# Editing a nanobody against a Fictibacillus HPr domain

A surface made largely of β-strands poses a mixed chemical problem: backbone groups need hydrogen-bond partners, while nonpolar side chains lie among serines and charges of both signs. Here a 126-residue nanobody faces such a site on an HPr domain-containing protein from Fictibacillus. All structures and effects on binding come from prediction, with none measured in a laboratory.

Target: MKNISSRSYSANGKITAAKAMSILKTAHKYKNKVFISREGMTLPAQQLASLVSFFLTLKEGESFLVIAEGRDADAFLDHLHHQFQ

Starting nanobody: QVQLVESGGGLVQAGGSLRLSCAVSGRTLSTLIVGWFRQAPGKEREFVAGIVSLVDRSYVADSAKGRFTISRDNAKNSVYLQMDSLKPEDTALYYCAATVLGEEGNVRREEDYRYWGQGTQVTVSS

Predicted structure:
């Protein structure tokens, strides 16, 4: 059953290019369509360069939204929770 | 605080159509997951359709697939449920519901919806 779920995360620490790659690989592994969003900017999480640019412009402690569409959307978002702790 | 006001319910013959409206205030649609649920007498409330306006994705329950369409109008901050080919089994009290994106929300899960309208009655006669 296809679902869509969302969760907010905080940039409490540097989000490196390696972490951005891990997020992208995890989204592909779960076969989820993923969007990332913050004030004034929403983009699909499909390409590493875009994801890195998104995170490089985040301020310390700034919240961002992840929206996952797919069968395992909740599991994907739970996995991400551990990566941003 | 999010407030939801449903309208457009009524009596219609089988095979007919109705359009339900949900006027949303307190937050813009782009910050919300909005869903339609229905409850027939003696039955549990069930998911009908939902929309995530920010990414323009919508979902319709299997029982309504091909007959119902959910849409939105950002300028009016409103969500619509177009119901076609209505059957007597569609008779129910229809609720608009919403929750804030980012608050661990799944579009189909009734328990994730924090804000609810009072409902609008749809009655489909034979």
């Amino acid at each position: 059953m296809k679902n869509i779920s969302s969760r907010s995360y905080s940039a409490n620490g540097k989000i490196t290019a390696a972490k951005a790659m891990s997020i992208l690989k995890t989204a592909h592994k779960y076969k989820n369509k993923v969007f990332i969003s913050r004030e004034g900017m929403t983009l699909p999480a499909q390409q590493l360069a875009s994801l890195v640019s998104f995170f490089l412009t985040l301020k310390e402690g700034e919240s961002f939204l992840v929206i996952a569409e797919g069968r395992d959307a909740d599991a994907f978002l739970d996995h991400l929770h551990h990566q941003f702790q | 605080q999010v407030q939801l006001v449903e309208s457009g319910g009524g009596l219609v013959q089988a095979g007919g159509s109705l359009r339900l409206s949900c006027a949303v205030s307190g937050r813009t649609l782009s910050t919300l997951i909005v869903g339609w649920f229905r409850q027939a007498p003696g039955k549990e409330r069930e998911f009908v359709a939902g929309i995530v306006s920010l990414v323009d994705r919508s979902y319709v329950a299997d029982s309504a697939k091909g007959r119902f369409t959910i849409s939105r109008d950002n300028a009016k901050n409103s969500v619509y449920l177009q119901m076609d080919s209505l059957k007597p089994e569609d008779t129910a009290l229809y609720y608009c519901a919403a929750t804030v994106l980012g608050e661990e929300g799944n579009v189909r899960r009734e328990e994730d919806y924090r804000y609810w309208g009072q409902g609008t009655q749809v009655t489909v006669s034979s």

Numbering is sequential along each chain, without an antibody scheme. Edits are always in the binder, and each round is compared with the reference, the best design so far.

## Round 1: Leu101Phe, Asn106Gly

Q: In the binder's CDR3 loop, Leu101 rests on target Leu65, while Asn106 touches target Asn3 and hydrogen-bonds to Ser5 and Asp74. What follows Leu101Phe with Asn106Gly?

A: The modelled interface deteriorates sharply, with no reliable binding pose. Losing the amide's hydrogen bonds may matter, but the added ring could also contribute.

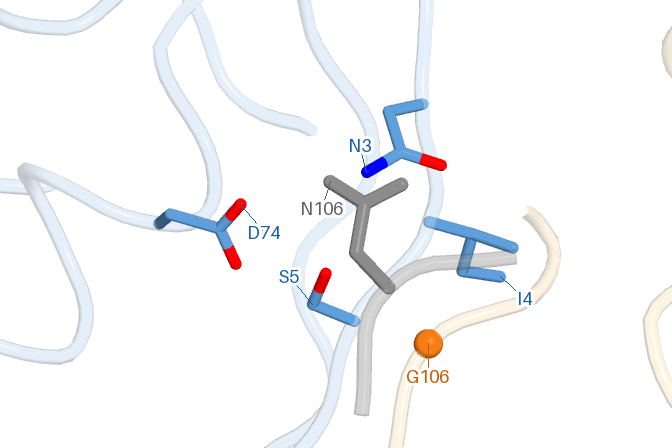
Asn106Gly near target Asn3, Ser5 and Asp74, with the old side chain gray, the new orange and target residues blue. The close-ups each come from a single predicted structure, whose polar contacts are dashed; the text follows the consensus of the predictions, so the two can differ.

## Round 2: Val55Phe, Asn106Phe

Q: CDR2's Val55 sits against target Phe35 and Ile67, and Asn106 bonds to target Ser5 and Asp74. Do Val55Phe and Asn106Phe suit these places?

A: The modelled interface deteriorates badly, and the placement is uncertain. Phenylalanine cannot replace the amide's bonds and may crowd either position.

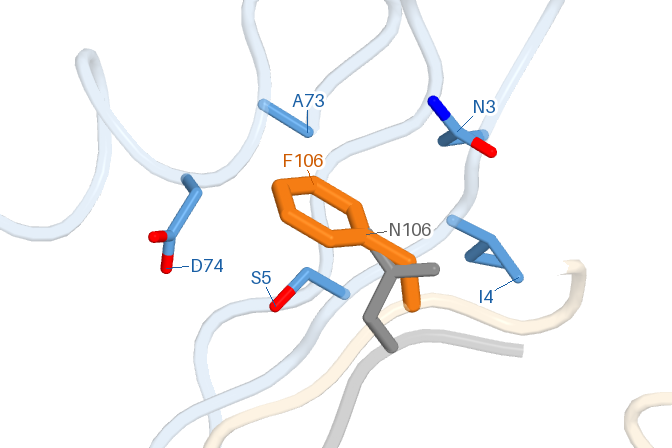
Asn106Phe beside target Asn3, Ser5 and Asp74.

## Round 3: Val55Tyr, Gly102Tyr

Q: Val55 contacts target Phe35 and Ile67, while CDR3's Gly102 bonds through its backbone to target Ser6 and Ser8. How do Val55Tyr and Gly102Tyr fare?

A: The modelled interface deteriorates greatly. With no trustworthy pose, contacts cannot show which ring is responsible.

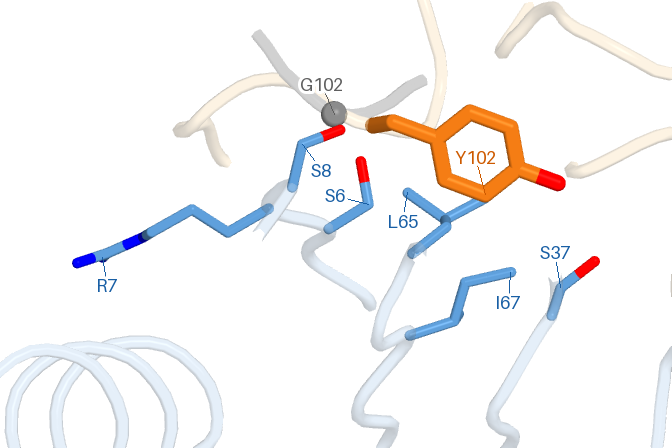
Gly102Tyr, overlaid on the earlier design's pose, near target Ser6, Arg7 and Ser8.

## Round 4: Ser58Gly

Q: CDR2's Ser58 has no consistent target contact. Does Ser58Gly matter?

A: The modelled interface deteriorates. Gly58 grazes target Ile4, binder Arg57 leaves that residue, and a hydrogen bond to target Asn3 passes from binder Arg108 to Asn106. Glycine may loosen the loop.

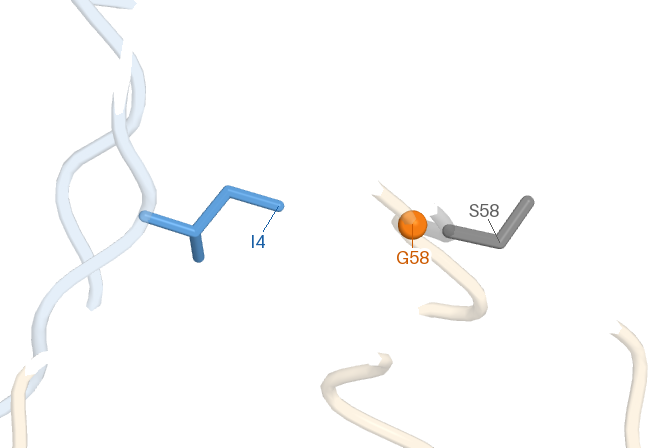
Ser58Gly near target Ile4.

## Round 5: Val55Tyr, Glu104Trp

Q: Val55 meets target Phe35 and Ile67; CDR3's Glu104 pairs backbones with target Ser6 and touches Arg7. What do Val55Tyr and Glu104Trp bring?

A: The modelled interface deteriorates. Tyr55 keeps its packing and bonds to target Glu69, while Trp104 spreads over target Arg7, Asp74, Leu77 and Asp78. The extra contact apparently fails to offset losses that include the backbone bond at 104.

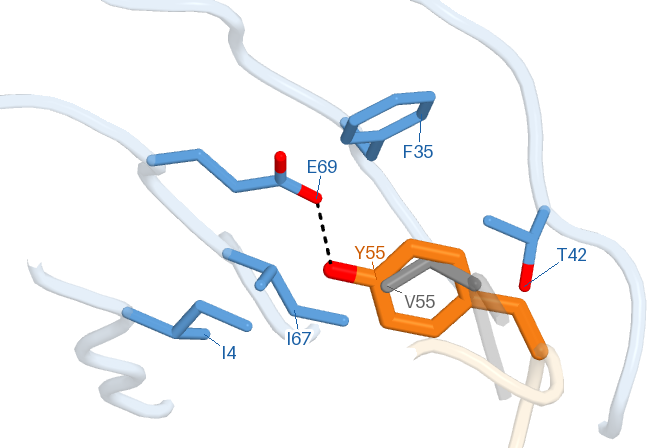
Val55Tyr among target Phe35, Ile67 and Glu69.

## Round 6: Val52Ser, Tyr59Gln

Q: In CDR2, Val52 touches target Ile4, and Tyr59 lies against target Lys2, Ile4 and Glu69, hydrogen-bonding to the last. What happens with Val52Ser and Tyr59Gln?

A: The modelled interface deteriorates severely, leaving no dependable pose. Removing two sources of nonpolar cover from target Ile4 at once may be the cause.

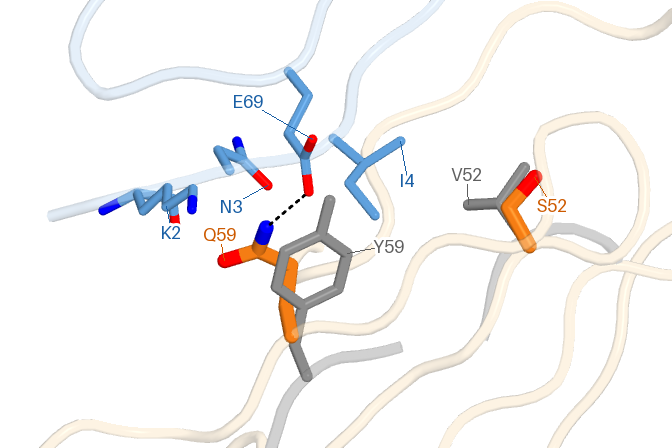
Tyr59Gln and Val52Ser around target Lys2, Ile4 and Glu69.

## Round 7: Val55Trp

Q: Val55 occupies the patch formed by target Phe35 and Ile67. How does Val55Trp do alone?

A: The modelled interface deteriorates steeply, and no convincing pose emerges. This isolated edit suggests that the indole is too bulky here.

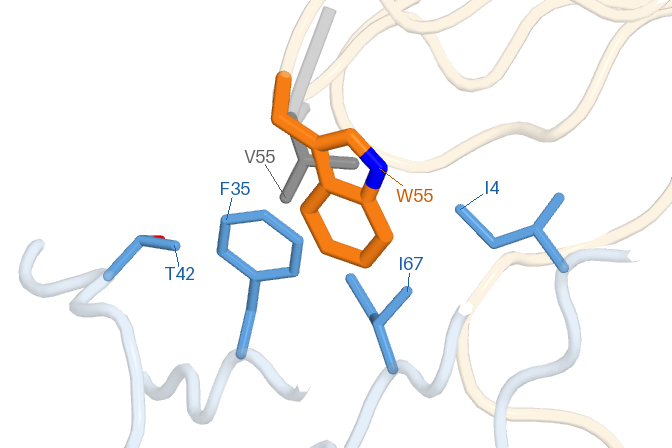
Val55Trp, overlaid on the earlier design's pose, beside target Phe35 and Ile67.

## Round 8: Tyr59Asp

Q: Tyr59 touches target Lys2 and Ile4 and bonds to Glu69. What does Tyr59Asp do?

A: The modelled interface improves, and this design becomes the reference. Asp59 touches only target Lys2, which gains a bond from binder Ser58's backbone. Binder Arg57 moves from target Ile4 to Phe35, and Val52 also leaves Ile4. A small acid may suit the nearby lysine and let CDR2 resettle, though no salt bridge appears.

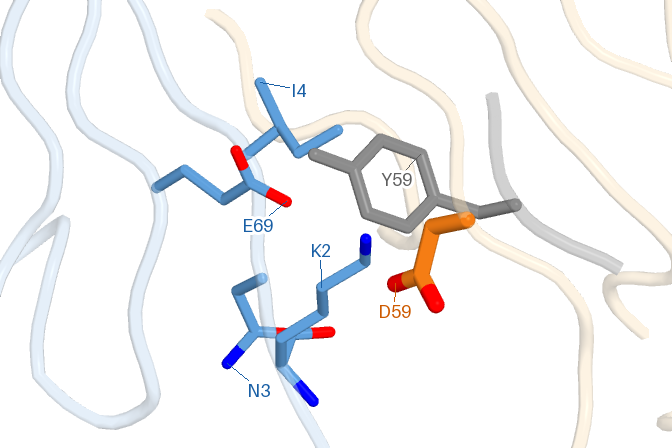
Tyr59Asp near target Lys2, Ile4 and Glu69.

## Round 9: Val107Leu

Q: CDR3's Val107 packs against target Ile4 and pairs with its backbone. What comes of Val107Leu?

A: The modelled interface is essentially unchanged, so the reference stays. Leu107 preserves both interactions, suggesting room for another aliphatic shape.

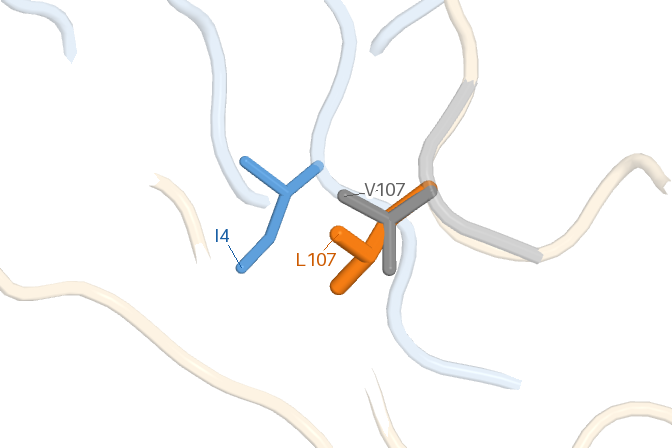
Val107Leu against target Ile4.

## Round 10: Val52Met, Arg57His, Arg108Phe

Q: Val52 now touches target Ile67. CDR2's Arg57 lies on target Phe35 and salt-bridges Glu69, near Lys2 and Lys33. CDR3's Arg108 touches target Met1 and bonds to Lys2's backbone. What follows Val52Met, Arg57His and Arg108Phe?

A: The modelled interface deteriorates heavily, without a credible pose. Short, mostly neutral histidine probably cannot sustain the salt bridge, but the three effects are inseparable.

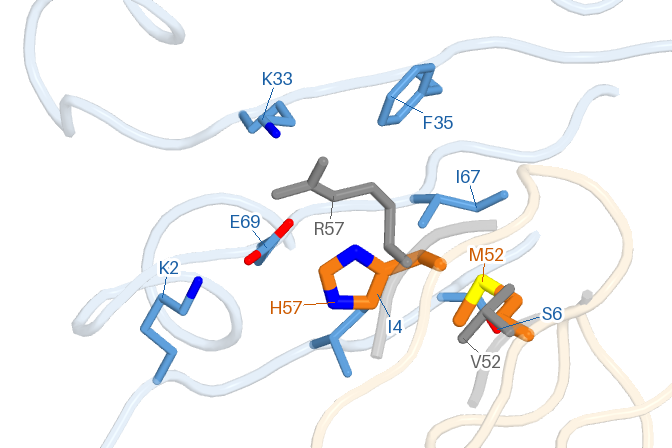
Arg57His and Val52Met near target Phe35, Ile67 and Glu69.

## Round 11: Val55Arg, Asn106Asp

Q: Val55 covers target Phe35 and Ile67, and Asn106 bonds to target Ser5 and Asp74. How do the charges of Val55Arg and Asn106Asp fare?

A: The modelled interface deteriorates drastically, and the pose is unresolved. Arginine may fit the nonpolar patch poorly, and Asp106 may repel target Asp74.

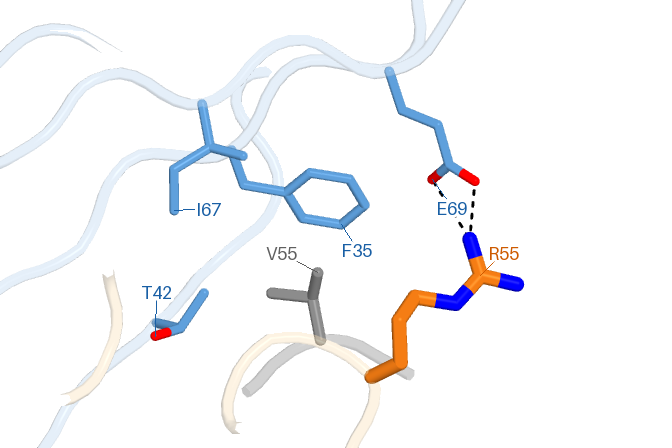
Val55Arg beside target Phe35, Ile67 and Glu69.

## Round 12: Asp59Tyr, Val107Ile

Q: Asp59 touches target Lys2, and Val107 packs and pairs with target Ile4. What results from Asp59Tyr with Val107Ile?

A: The modelled interface holds about steady, and the reference is retained. Both residues keep those contacts, though binder Ser58 loses its bond to target Lys2. The contacts do not explain why restoring tyrosine costs so little, which cautions against treating aspartate as essential.

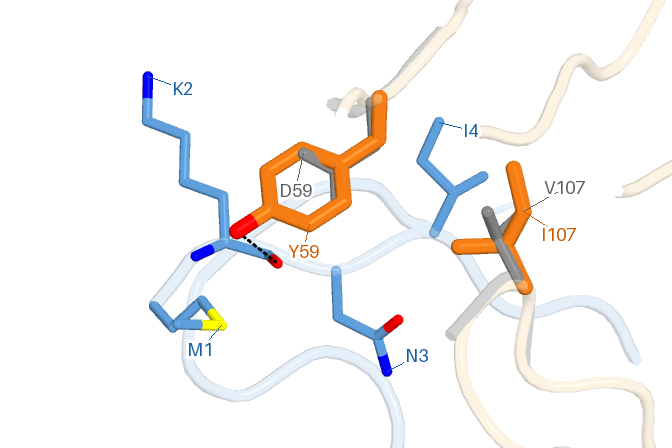
Val107Ile and Asp59Tyr near target Lys2 and Ile4.

## Round 13: Val55Ile, Arg57Asn, Gly105His

Q: Val55 contacts target Phe35 and Ile67, Arg57 salt-bridges target Glu69, and CDR3's Gly105 pairs backbones with target Ser6. What about Val55Ile, Arg57Asn and Gly105His?

A: The modelled interface deteriorates greatly. Ile55 keeps its packing, but Asn57 offers target Glu69 only a hydrogen bond, and His105's backbone bonds to target Ser5 instead. Binder Asn106 loses target Asp74. The lost charge and altered pairing are both plausible causes.

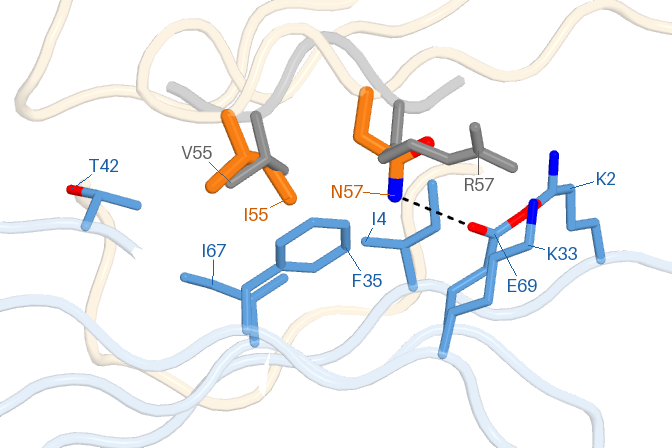
Arg57Asn and Val55Ile near target Phe35, Ile67 and Glu69.

## Round 14: Val107Tyr

Q: Val107 meets target Ile4 through both side chain and backbone. What is the effect of Val107Tyr?

A: The modelled interface deteriorates. Tyr107 reaches across target Ile4, Ser5 and Ser6 and bonds to Ser6, but the backbone pairs from binder 107 to Ile4 and binder Gly105 to Ser6 disappear. The ring seems to displace the loop where leucine and isoleucine do not.

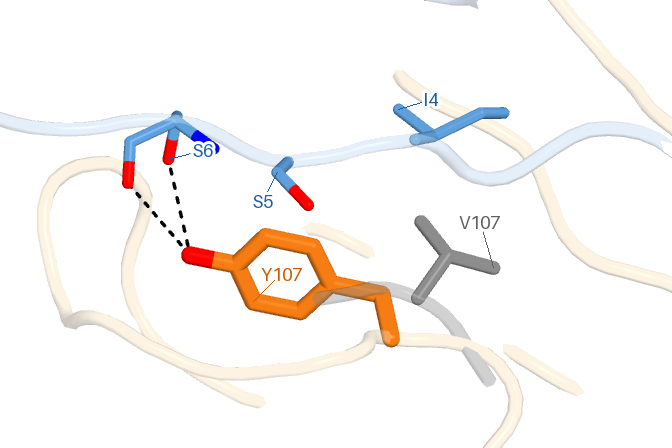
Val107Tyr alongside target Ile4, Ser5 and Ser6.

## Round 15: Leu54Ile, Ser58Ala

Q: CDR2's Leu54 brushes target Ser37, Thr42, Leu65 and Ile67, while Ser58's backbone bonds to target Lys2. Do Leu54Ile and Ser58Ala make a difference?

A: The modelled interface deteriorates. Both new residues make only glancing contact, and the bond to target Lys2 is gone. Together with round 4, this hints that serine helps shape CDR2, although Ile54 may contribute.

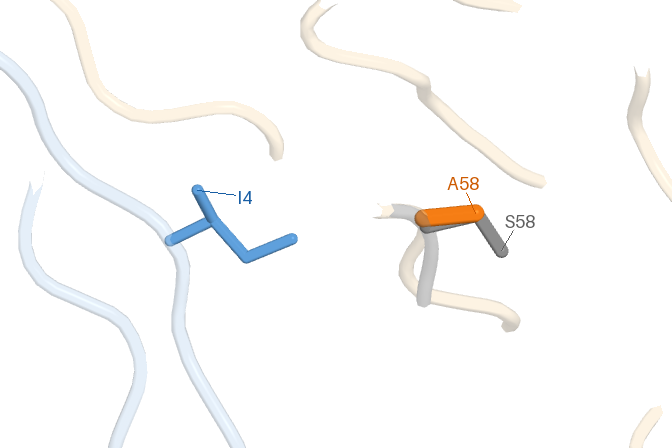
Ser58Ala near target Ile4.

## Round 16: Ile33Met, Glu104Arg

Q: CDR1's Ile33 skims target Ser6. Glu104 now salt-bridges target Arg7 but sits near Asp78. What follows Ile33Met with Glu104Arg?

A: The modelled interface improves, and both edits enter the reference. Arg104 salt-bridges target Asp78 and lies against Arg7 despite their like charges. Met33 lightly touches target Ile4 and Ser6, and binder Val52 regains Ile4. Target Asp78 may be the better charge partner, but neither edit is tested alone.

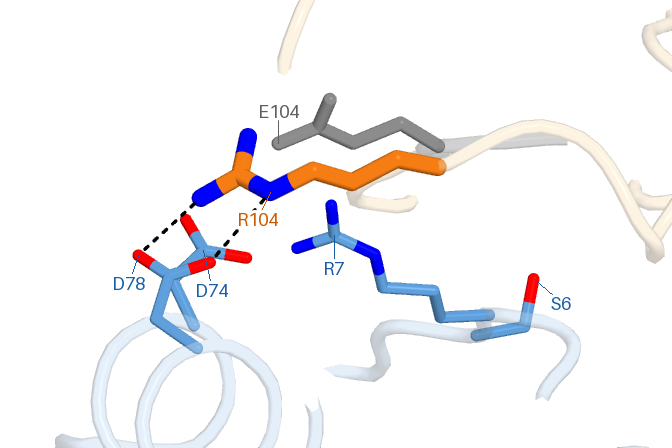
Glu104Arg near target Arg7, Asp74 and Asp78.

## Round 17: Thr99Arg, Gly102Arg, Val107Leu

Q: CDR3's Thr99 has no lasting target contact, Gly102 now only grazes target Arg7, Ser8 and Leu65, and Val107 pairs with target Ile4. How do Thr99Arg, Gly102Arg and Val107Leu fare?

A: The modelled interface improves, so all three are carried forward. Arg99 bonds to target Ser6, and Arg102 pairs backbones with target Ser8 and bonds to Ser63. Leu107 keeps its contacts, while binder Met33 settles on target Ile4 and Ser5. Since Val107Leu was neutral earlier, the arginines, long donors able to reach serines, are the likelier contributors.

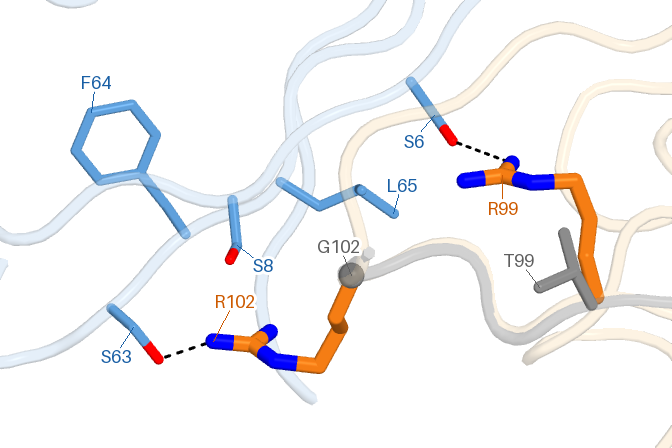
Gly102Arg and Thr99Arg near target Ser6, Ser8 and Ser63.

## Round 18: Arg108Ser

Q: Arg108 now makes only faint contact with target Lys2. What does Arg108Ser change?

A: The modelled interface stays much the same, as does the choice of reference. Ser108 has no regular contact, and binder Asn106 trades a bond to target Asn3 for one to Ile4's backbone. The arginine appears dispensable here.

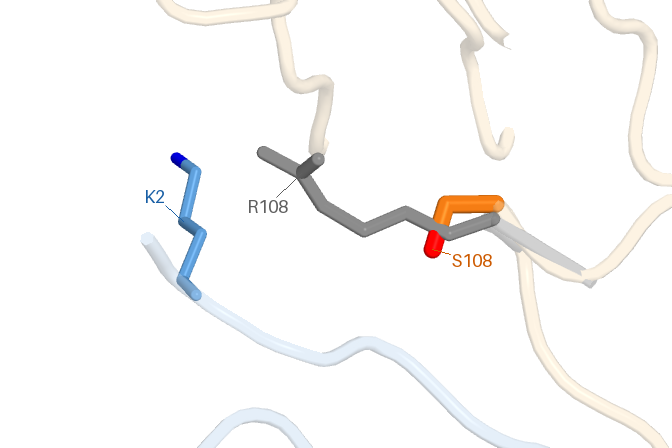
Arg108Ser near target Lys2.

## Round 19: Arg57Phe, Glu103Arg, Arg104Ser

Q: Arg57 salt-bridges target Glu69, CDR3's Glu103 brushes target Ser6 and Arg7, and Arg104 salt-bridges target Asp78. What do Arg57Phe, Glu103Arg and Arg104Ser produce?

A: The modelled interface deteriorates sharply. Phe57 packs widely, including on target Ile4, Phe35 and Ile67, but Arg103 and Ser104 hardly engage. Both salt bridges vanish, as do binder Arg102's bonds to target Ser8. Nonpolar contact seemingly cannot repay these combined losses.

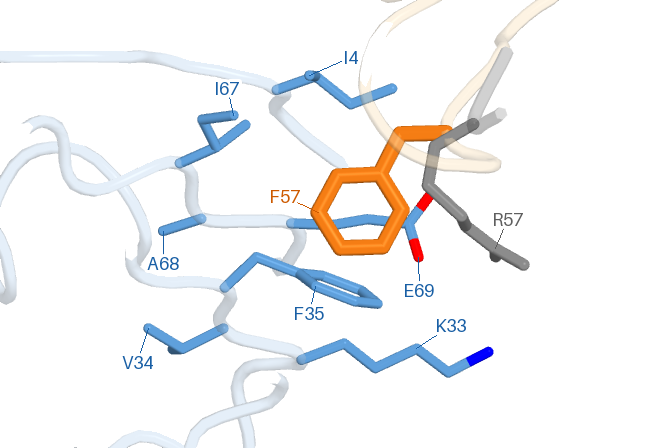
Arg57Phe among target Ile4, Phe35, Ile67 and Glu69.

## What this target wants

The best design comes from round 17 and carries Ile33Met, Tyr59Asp, Thr99Arg, Gly102Arg, Glu104Arg and Val107Leu. Its modelled interface is confidently predicted and greatly improved over the start.

Final nanobody: QVQLVESGGGLVQAGGSLRLSCAVSGRTLSTLMVGWFRQAPGKEREFVAGIVSLVDRSDVADSAKGRFTISRDNAKNSVYLQMDSLKPEDTALYYCAARVLRERGNLRREEDYRYWGQGTQVTVSS

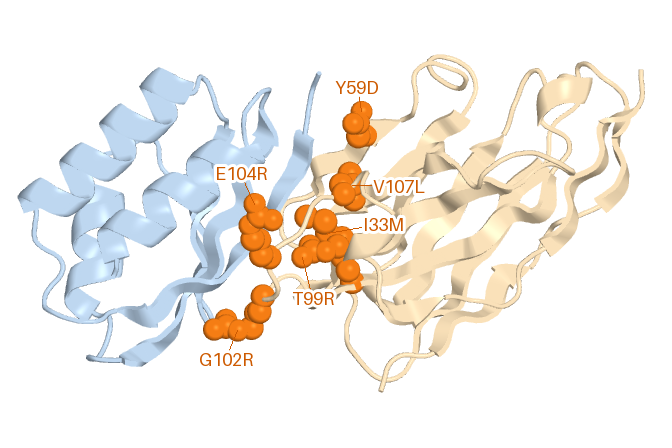
The final complex, with the target pale blue, the binder pale orange and side chains differing from the start as orange spheres.

The predictions favor a CDR3 that pairs backbones with the target's first strand: binder 102 with Ser8, Gly105 with Ser6, and 107 with Ile4. Around it, they favor aliphatic side chains, with binder Val55 on target Phe35 and Ile67, Leu101 on target Leu65, and valine, leucine or isoleucine at 107 on target Ile4.

Binder arginines 57, 104 and 109 meet target Glu69, Asp78 and Asp74, respectively, while arginines 99 and 102 and Asn106 supply hydrogen bonds to target serines. Support for these comes from combined edits or contacts alone. In CDR2, the predictions favor Ser58 and, less firmly, Asp59.

They disfavor tryptophan at binder 55, tyrosine at 107 and glycine at 58, each tested alone. Every combination replacing Arg57 or Asn106 also fares much worse. Added contact is not predicted to help when it comes at the cost of backbone pairing or salt bridges.